Side-chain replacements in a minibinder against RNA pyrophosphohydrolase

The target is RNA pyrophosphohydrolase from Alphaproteobacteria.

Target sequence: MDQKPRYRRGVGMIILNSKKQIFIGQRFDKDKSAWQMPQGGIDKGESPAKAVIREMKEETGIKKNYKIIYECKTWYFYKLPSYLRKKLWKGRFIGQKQKWFIISFTGKDEDINIKTKKPEFKKWEWSTQDNILKKIVPFKRRLYTSIFKEINNIDG

Starting binder sequence: MNEEKFKKLQESLKDLVEEMKGYDNVVLFIEVGGKDYAFTVDKNLKVKPETDLTDEEIERIIEALKSL

Co-folded model of the target and the binder:
């Protein structure tokens, strides 16, 4: 009954502006473009909803004029390749599990500040689902496609 | 898709999906040979690929899982 989690708990977010465009940021990466939607870990004792707001503030600087409007029903599990498993988190995890949220942002672009205390992104832009799938690293494309499918079918 | 090979794949995934017990909606992603595979996982921990798998893909995934 007492088992250590083998999947690292995390959250991700789809931040929509008033034009229904999606926030995407480029991570610091010397060898490849590493565009992604914001994501991060869930701290001990922290709910997914609290974690996603904390990660949004930490990664984008957004502090006001936002609202969680959807929590995905699906938990997205990703198994790490064996060569990465030993290198990440001292090999404690076999993969990640992520809960995804849609956050409505009604503020101004000037309210976004990626130059935070511990920056995650060097660039950001408003984008579309199709463009994001073209820009994301290949191994995340299937994940992002599944997330977009869930949010596109919210009424169904 | 070959039913006998898929049953072997289901058994090979058993350890990976055990932690998903109690979740209503789960999708699991596994990368093998540069290719991403997605499985839905039901309440009984039965997996279903989002796209049909060839025999070769099933065998490749099973072999990669042995390297854990």
């Amino acid at each position: 009954m007492d088992q250590k989690p083998r999947y690292r708990r995390g959250v991700g977010m789809i931040i929509l502006n008033s034009k229904k465009q999606i926030f995407i940021g480029q991570r610091f990466d010397k060898d490849k473009s590493a565009w992604q939607m914001p994501q991060g870990g869930i701290d001990k004792g922290e709910s997914p909803a609290k974690a996603v707001i904390r990660e949004m503030k930490e990664e984008t600087g957004i502090k006001k004029n936002y609202k969680i409007i959807y929590e995905c029903k699906t938990w997205y599990f990703y198994k790490l390749p064996s060569y990465l498993r030993k290198k990440l988190w001292k090999g404690r995890f076999i993969g990640q599990k992520q809960k995804w949220f849609i956050i409505s942002f009604t503020g101004k672009d000037e309210d976004i500040n990626i130059k935070t205390k511990k920056p995650e992104f060097k660039k950001w832009e408003w984008s579309t689902q199709d463009n994001i799938l073209k820009k994301i690293v290949p191994f995340k494309r299937r994940l992002y496609t599944s997330i977009f499918k869930e949010i596109n079918n919210i009424d169904g | 898709m070959n039913e006998e090979k898929f049953k072997k794949l289901q058994e090979s995934l058993k350890d990976l999906v055990e932690e998903m017990k109690g979740y209503d909606n789960v999708v699991l992603f596994i990368e093998v040979g540069g290719k991403d595979y997605a499985f839905t996982v039901d309440k009984n921990l039965k997996v279903k690929p989002e796209t049909d798998l060839t025999d070769e893909e099933i065998e490749r995934i099973i072999e990669a899982l042995k390297s854990l």

Every structure and every effect on binding described here is computed, and none has been measured.

How is predicted binding affected by L28I and F29W in the starting binder?

Result: Negatively, and by a wide margin. In the binder's first strand, Leu28 originally rests on target Phe77. Binder Phe29 lies against target Tyr76, Tyr78, Arg142 and Leu143 while pairing its backbone with Phe77 and Lys79. The mutant cannot be placed reliably, so crowding by the larger tryptophan is only a guess. The starting design remains the incumbent, the best so far and the basis of the next mutant.

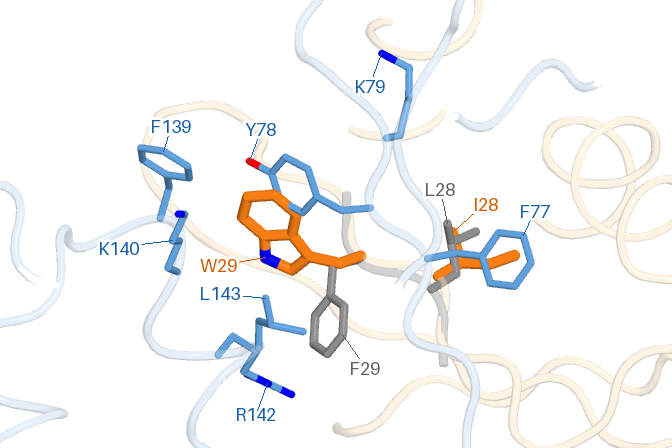
L28I and F29W overlaid on the earlier pose, with old side chains gray, new ones orange, and target residues, including Phe77, Tyr78 and Arg142, blue. Dashes in these pictures mark polar contacts in a single prediction; the text follows the consensus of the predictions, so the two can differ.

E31D with D36V would impair recognition of the target. True?

Result: Not true; predicted recognition improves greatly. Binder Glu31 only grazes target Tyr78 and Pro81, whereas the shorter Asp31 sits against both and hydrogen-bonds to Tyr78. In the second strand, Asp36 touches target Phe139, while Val36 meets target Arg142 through packing and a backbone hydrogen bond. Valine favors strands and plausibly suits this partly nonpolar patch, though neither replacement is tested alone. This mutant becomes the incumbent.

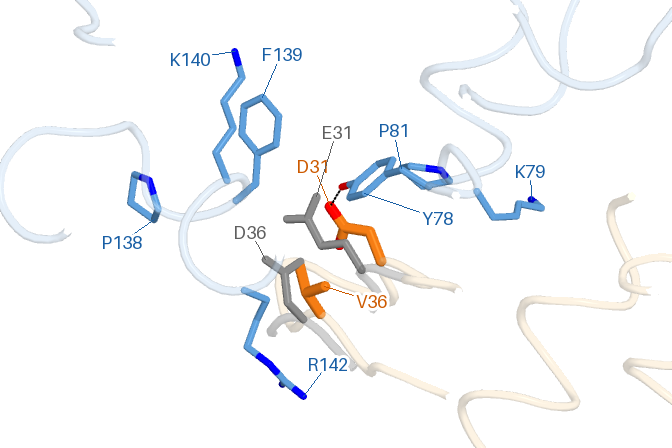
E31D and D36V beside target Tyr78, Pro81, Phe139 and Arg142.

Suppose the budget covers only mutants that improve binding. Does D15E with D31E qualify?

Result: It doesn't; predicted binding is flat. In the binder's first helix, Glu15 gives up the salt bridge between Asp15 and target Arg6. Binder Glu31 keeps the hydrogen bond to target Tyr78 but loses the packing. That position 31 can revert so cheaply suggests D36V supplies much of the earlier gain.

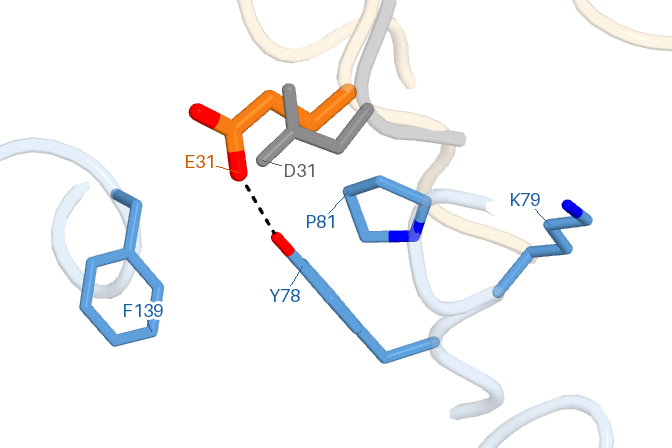
D31E beside target Tyr78, Lys79 and Pro81.

Should we expect V36Y with Y37W to leave binding intact, or change it?

Result: Change it, much for the worse in the prediction. Binder Tyr36 spreads over target Pro138, Phe139 and Arg142, while Trp37 finds no lasting partner. Meanwhile binder Val27 loses target Tyr76, and Asp31 loses its hydrogen bond to target Tyr78. Added bulk in the second strand may unsettle the first.

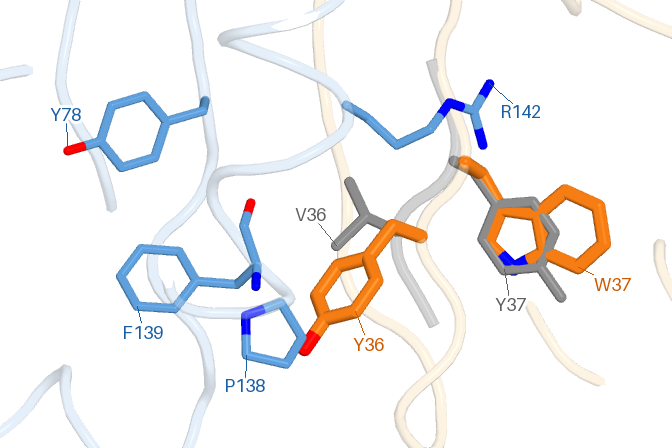
V36Y and Y37W beside target Pro138, Phe139 and Arg142.

Do M20I and N25Q make this a better or a worse binder?

Result: A far worse binder, as modelled. Like methionine, Ile20 in the first helix touches target Phe77. Binder Gln25 preserves the backbone pairing with target Trp75, and adds contact with Lys73 and a hydrogen bond to Thr74. These apparent gains leave the decline unexplained.

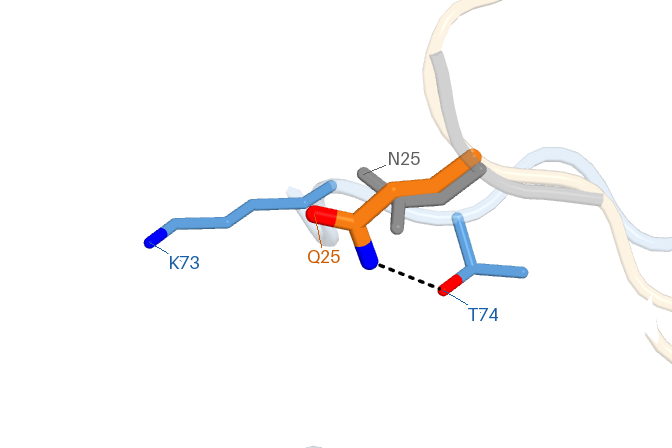
N25Q beside target Lys73 and Thr74.

How is binding affected by L28I with A64L?

Result: Negatively, with a large predicted loss. Binder Ile28 still meets target Phe77, and Leu64 in the second helix has no stable contact where alanine brushed target Ser82. Binder Asp31 loses its hydrogen bond to target Tyr78. Both mutants containing L28I fare badly, which casts suspicion on branching near the backbone here without isolating it.

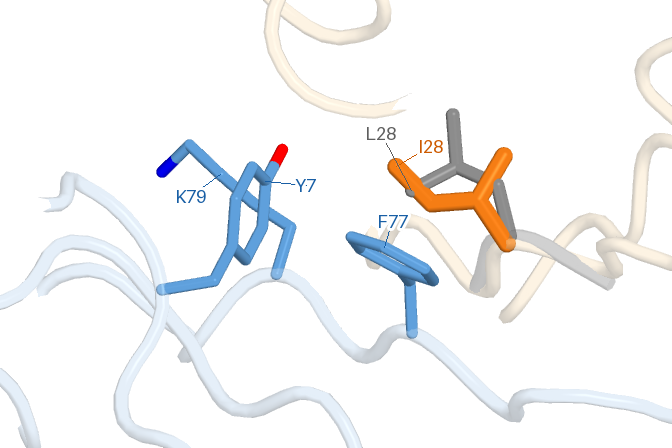
L28I beside target Tyr7, Phe77 and Lys79.

D15Y with A38Y would impair recognition of the target. True?

Result: True; computed recognition is severely impaired. Binder Tyr15 trades the salt bridge with target Arg6 for a backbone hydrogen bond and packing against Arg6 and Ile94. Binder Tyr38, in the second strand, only skims target Arg142 and Ser146. An earlier mutant loses the same bridge harmlessly, so the contacts offer no clear cause.

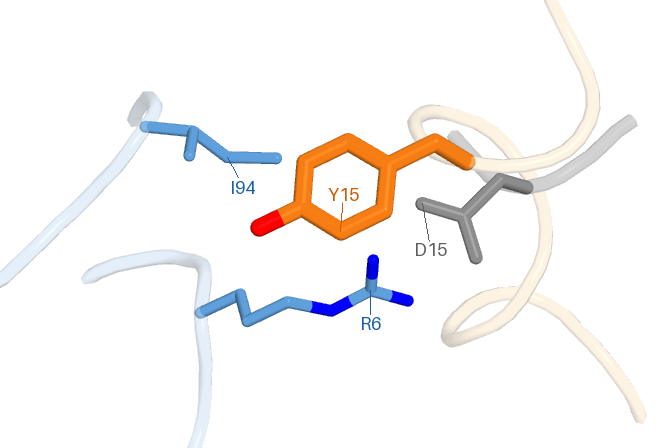
D15Y beside target Arg6 and Ile94.

If only improved binding earns a place, does L28Y with F29E qualify?

Result: It doesn't; predicted binding falls steeply. No dependable bound arrangement emerges. Glutamate at binder position 29 would put a charge where phenylalanine fits among target Tyr76, Tyr78 and Leu143, probably a costly burial despite nearby Arg142. Binder Tyr28 may also be too large for leucine's place against target Phe77.

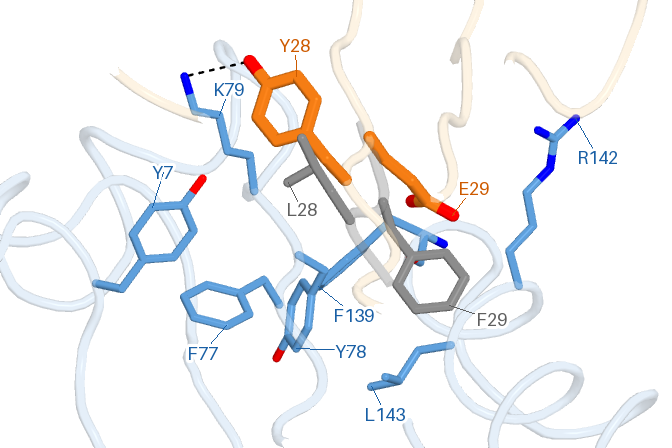
L28Y and F29E overlaid on the earlier pose, near target Phe77, Tyr78, Arg142 and Leu143.

Should E19Q with D31V leave binding intact, or change it?

Result: Change it, for the worse by prediction. In the first helix, Gln19 keeps target Tyr7 but lets go of Arg6. Binder Val31 still lies against target Tyr78 and Pro81, but its side chain cannot hydrogen-bond. Losing that bond, or the negative charge near Arg6, could account for the drop.

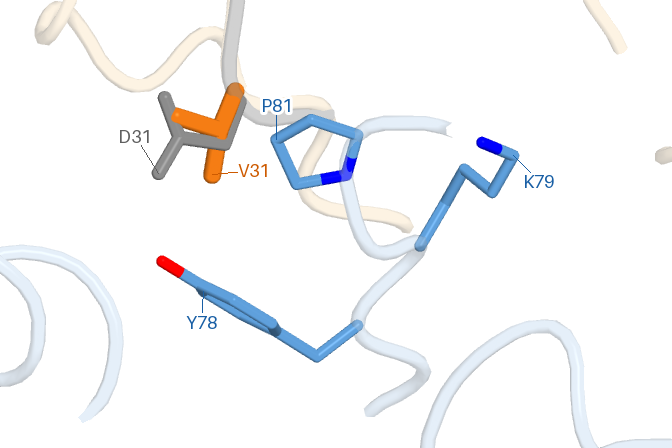
D31V beside target Tyr78, Lys79 and Pro81.

Would you judge the mutant with E19R and Y23A a better or a worse binder?

Result: A much worse binder, by computation. Binder Tyr23, in a loop, covers target Trp75 and Phe77 and hydrogen-bonds to Lys97, whereas alanine scarcely reaches this patch. Binder Arg19 gains contacts with target Lys4, Pro5 and Ile94, but brings positive charge to an already basic segment. Either the missing ring or the reversed charge could be responsible.

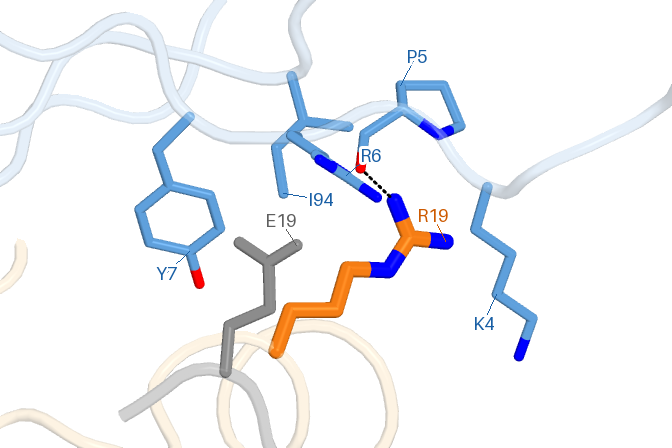
E19R beside target Lys4, Pro5, Arg6, Tyr7 and Ile94.

How do K14Q and V36E affect binding?

Result: Negatively, and the predicted loss is large. Binder position 14, in the first helix, makes no persistent contact either way. Glu36 retains valine's contacts with target Arg142, but binder Asp31 loses its hydrogen bond to target Tyr78. Considering the original Asp36 too, an acid seems ill suited to this position despite the neighboring arginine.

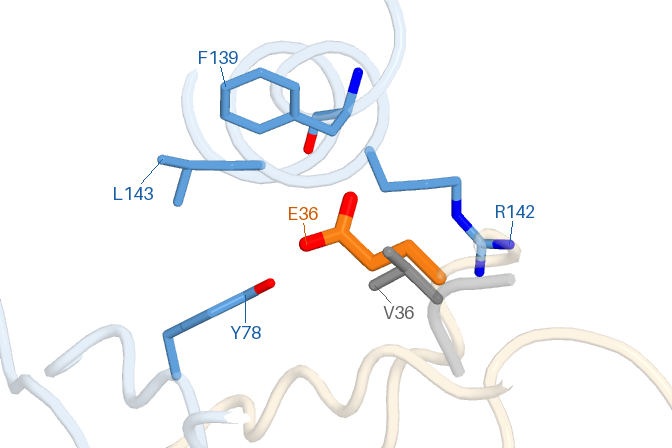
V36E beside target Tyr78, Phe139 and Arg142.

N25Y with L28K would impair recognition of the target. True?

Result: True; recognition is predicted to suffer badly. The mutant has no trustworthy placement, so its contacts are unknown. Binder Lys28 would bring a charge to leucine's nonpolar contact with target Phe77, and bulky Tyr25 might disturb the backbone pairing with target Trp75.

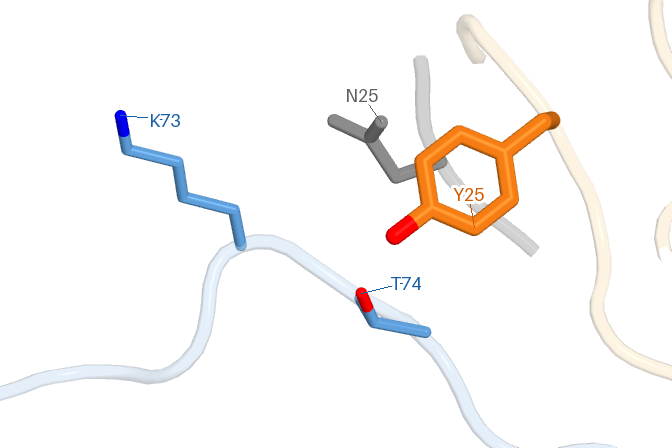
N25Y overlaid on the earlier pose, near target Lys73 and Thr74.

With a budget only for stronger binders, does V36L with S67A qualify?

Result: It doesn't; computed binding stays level. Binder Leu36 lacks valine's backbone hydrogen bond but nestles against target Tyr78, Phe139 and Arg142. In the second helix, Ala67 hardly reaches target Ser82, much like the serine it replaces. Position 36 appears to accept either aliphatic side chain, and the incumbent keeps valine.

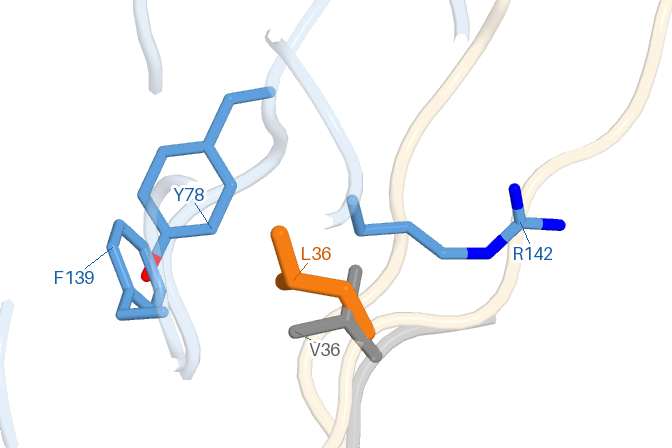
V36L beside target Tyr78, Phe139 and Arg142.

Will N25L with E50R leave binding intact, or change it?

Result: Change it, with a sharp predicted decline. In the incumbent, Asn25 adjoins target Thr74 and pairs with Trp75, while the binder's loop residue Glu50 forms a salt bridge with target Arg142. Arginine could turn that attraction into repulsion, and leucine removes a polar group from the strand. With no credible complex for the mutant, both explanations are conjecture.

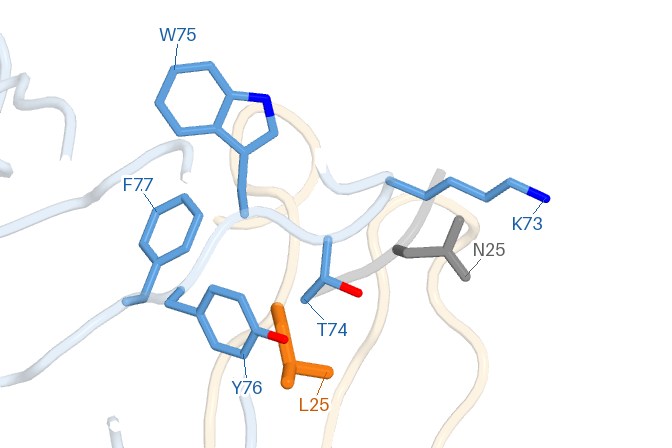
N25L overlaid on the earlier pose, near target Lys73, Thr74 and Trp75.

Do D15E and L28M turn the incumbent into a better or a worse binder?

Result: A worse binder, in the prediction. Binder Glu15 again drops the salt bridge to target Arg6, while Met28 maintains contact with target Phe77. Since D15E is tolerated alongside D31E, the likelier cause is the flexible methionine, which may fit less snugly than leucine.

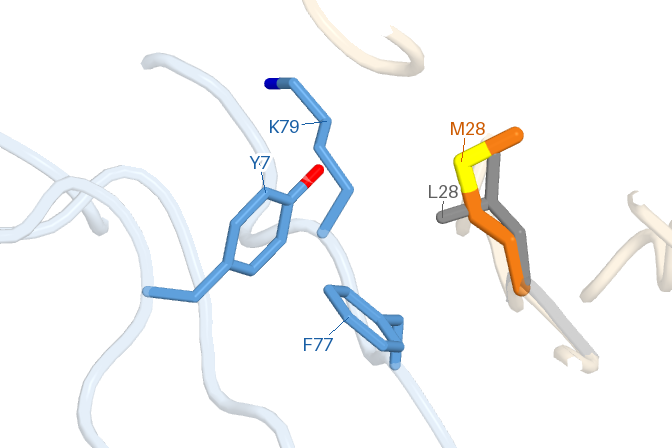
L28M beside target Tyr7, Phe77 and Lys79.

How is binding affected by E50Q with S67E?

Result: It isn't, really, as far as the prediction shows. Binder Gln50 holds target Arg142 by a hydrogen bond in place of the salt bridge, and the longer Glu67 gains a hydrogen bond to target Ser82. The effects may be small or may cancel. The incumbent stays.

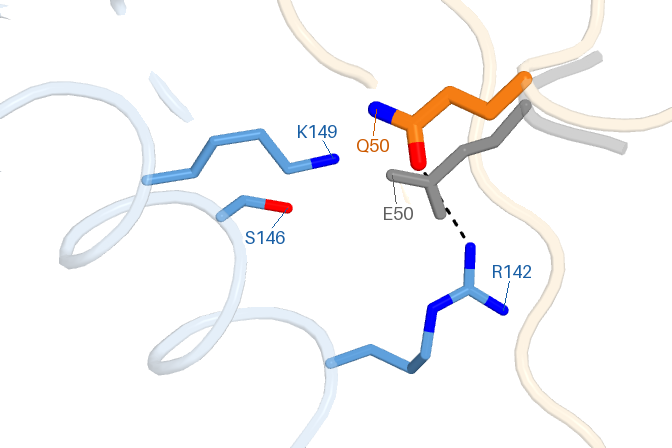
E50Q beside target Arg142, Ser146 and Lys149.

I30M with E50Q would impair recognition of the target. True?

Result: True; modelled recognition weakens. Met30, in the first strand, makes fuller contact with target Lys79 than isoleucine does. This time, however, binder Gln50 leaves target Arg142 and merely brushes Ser146, and binder Asp31 loses its hydrogen bond to target Tyr78. The added packing apparently fails to repay those polar losses.

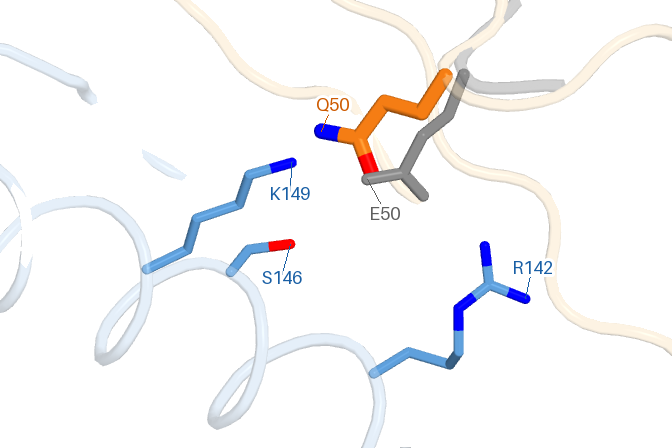
E50Q with target Arg142, Ser146 and Lys149 around it.

If only a gain in binding justifies the expense, does V27K with Y37F qualify?

Result: It qualifies; predicted binding goes up. Binder Lys27 preserves valine's packing against target Thr74 and Tyr76 and its backbone pairing with Trp75 and Phe77, and adds a hydrogen bond to Ser146. Lysine's hydrocarbon stem can pack while its amino tip reaches a polar partner, a plausible source of the gain. Binder Phe37 has no sustained target contact but could help indirectly. Both replacements enter the new incumbent.

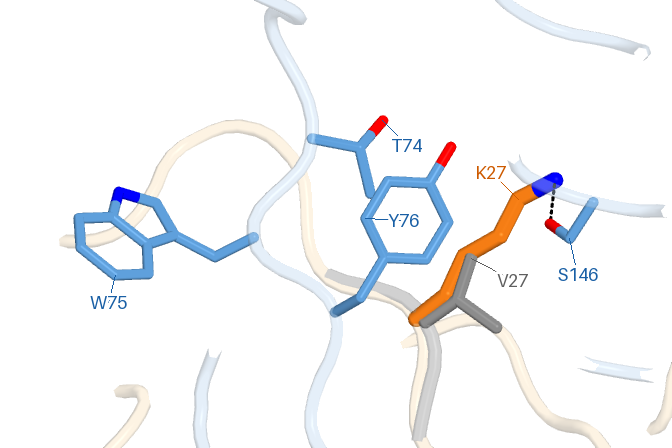
V27K beside target Thr74, Tyr76 and Ser146.

Should we expect V26A with S67N to leave binding intact, or change it?

Result: Change it, for the worse as computed. Ala26, in the first strand, still touches target Phe77 but offers less nonpolar surface. In this incumbent, Ser67 hydrogen-bonds to target Ser82 through both backbone and side chain, and Asn67 retains only the backbone bond. Binder Asp31 also loses its hold on target Tyr78. Any of these changes may contribute.

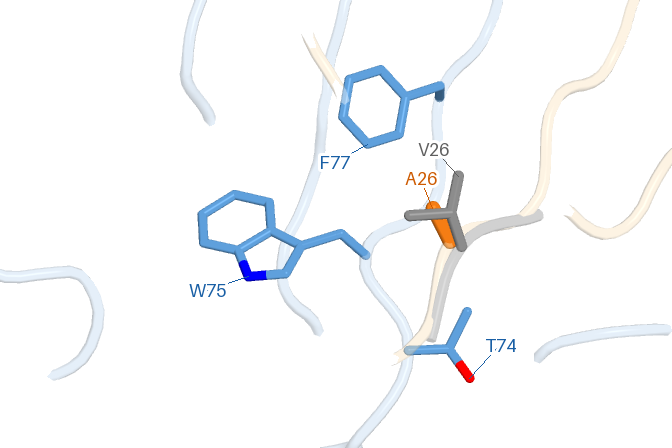
V26A beside target Thr74, Trp75 and Phe77.

The best design overall carries V27K, E31D, D36V and Y37F. It is predicted to bind far better than the starting design, and its interface is modelled with confidence.

Final binder sequence: MNEEKFKKLQESLKDLVEEMKGYDNVKLFIDVGGKVFAFTVDKNLKVKPETDLTDEEIERIIEALKSL

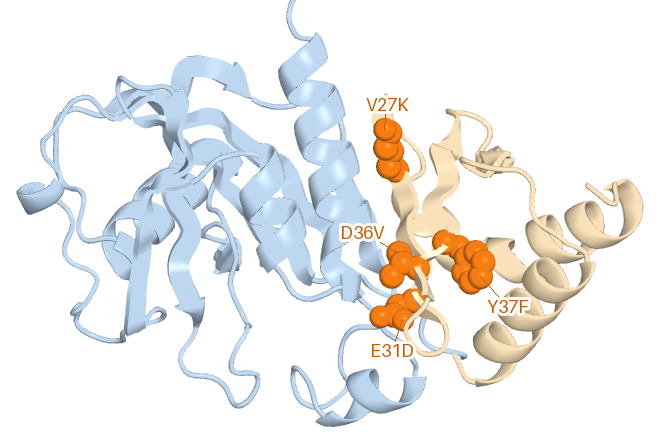
The whole final complex, with the target pale blue, the binder pale orange, and side chains that differ from the start as orange spheres.

The predictions favor a binder whose first strand pairs backbone to backbone with target Trp75, Phe77 and Lys79. Along that strand they prefer asparagine at 25, valine at 26 and leucine at 28, the latter two against target Phe77, and phenylalanine at 29 among target Tyr76, Tyr78 and Leu143. Position 27 does well with a long side chain whose polar tip reaches target Ser146. Position 31 suits an acid that hydrogen-bonds to target Tyr78, a bond repeatedly missing from poorer mutants.

Around that strand, the favored binder has valine or leucine at 36, Tyr23 over target Trp75 and Phe77, glutamate at 19, and a polar partner for target Arg142 at 50. The predictions argue against acidic or aromatic residues at 36, positive charge at 19 or 50, trimming 23 or 26 to alanine, and the replacements tried at 25, 28 and 29. Because the replacements come in pairs, each preference is an inference. Extra contacts alone do not ensure better predicted binding, especially when the first strand loses some of its own.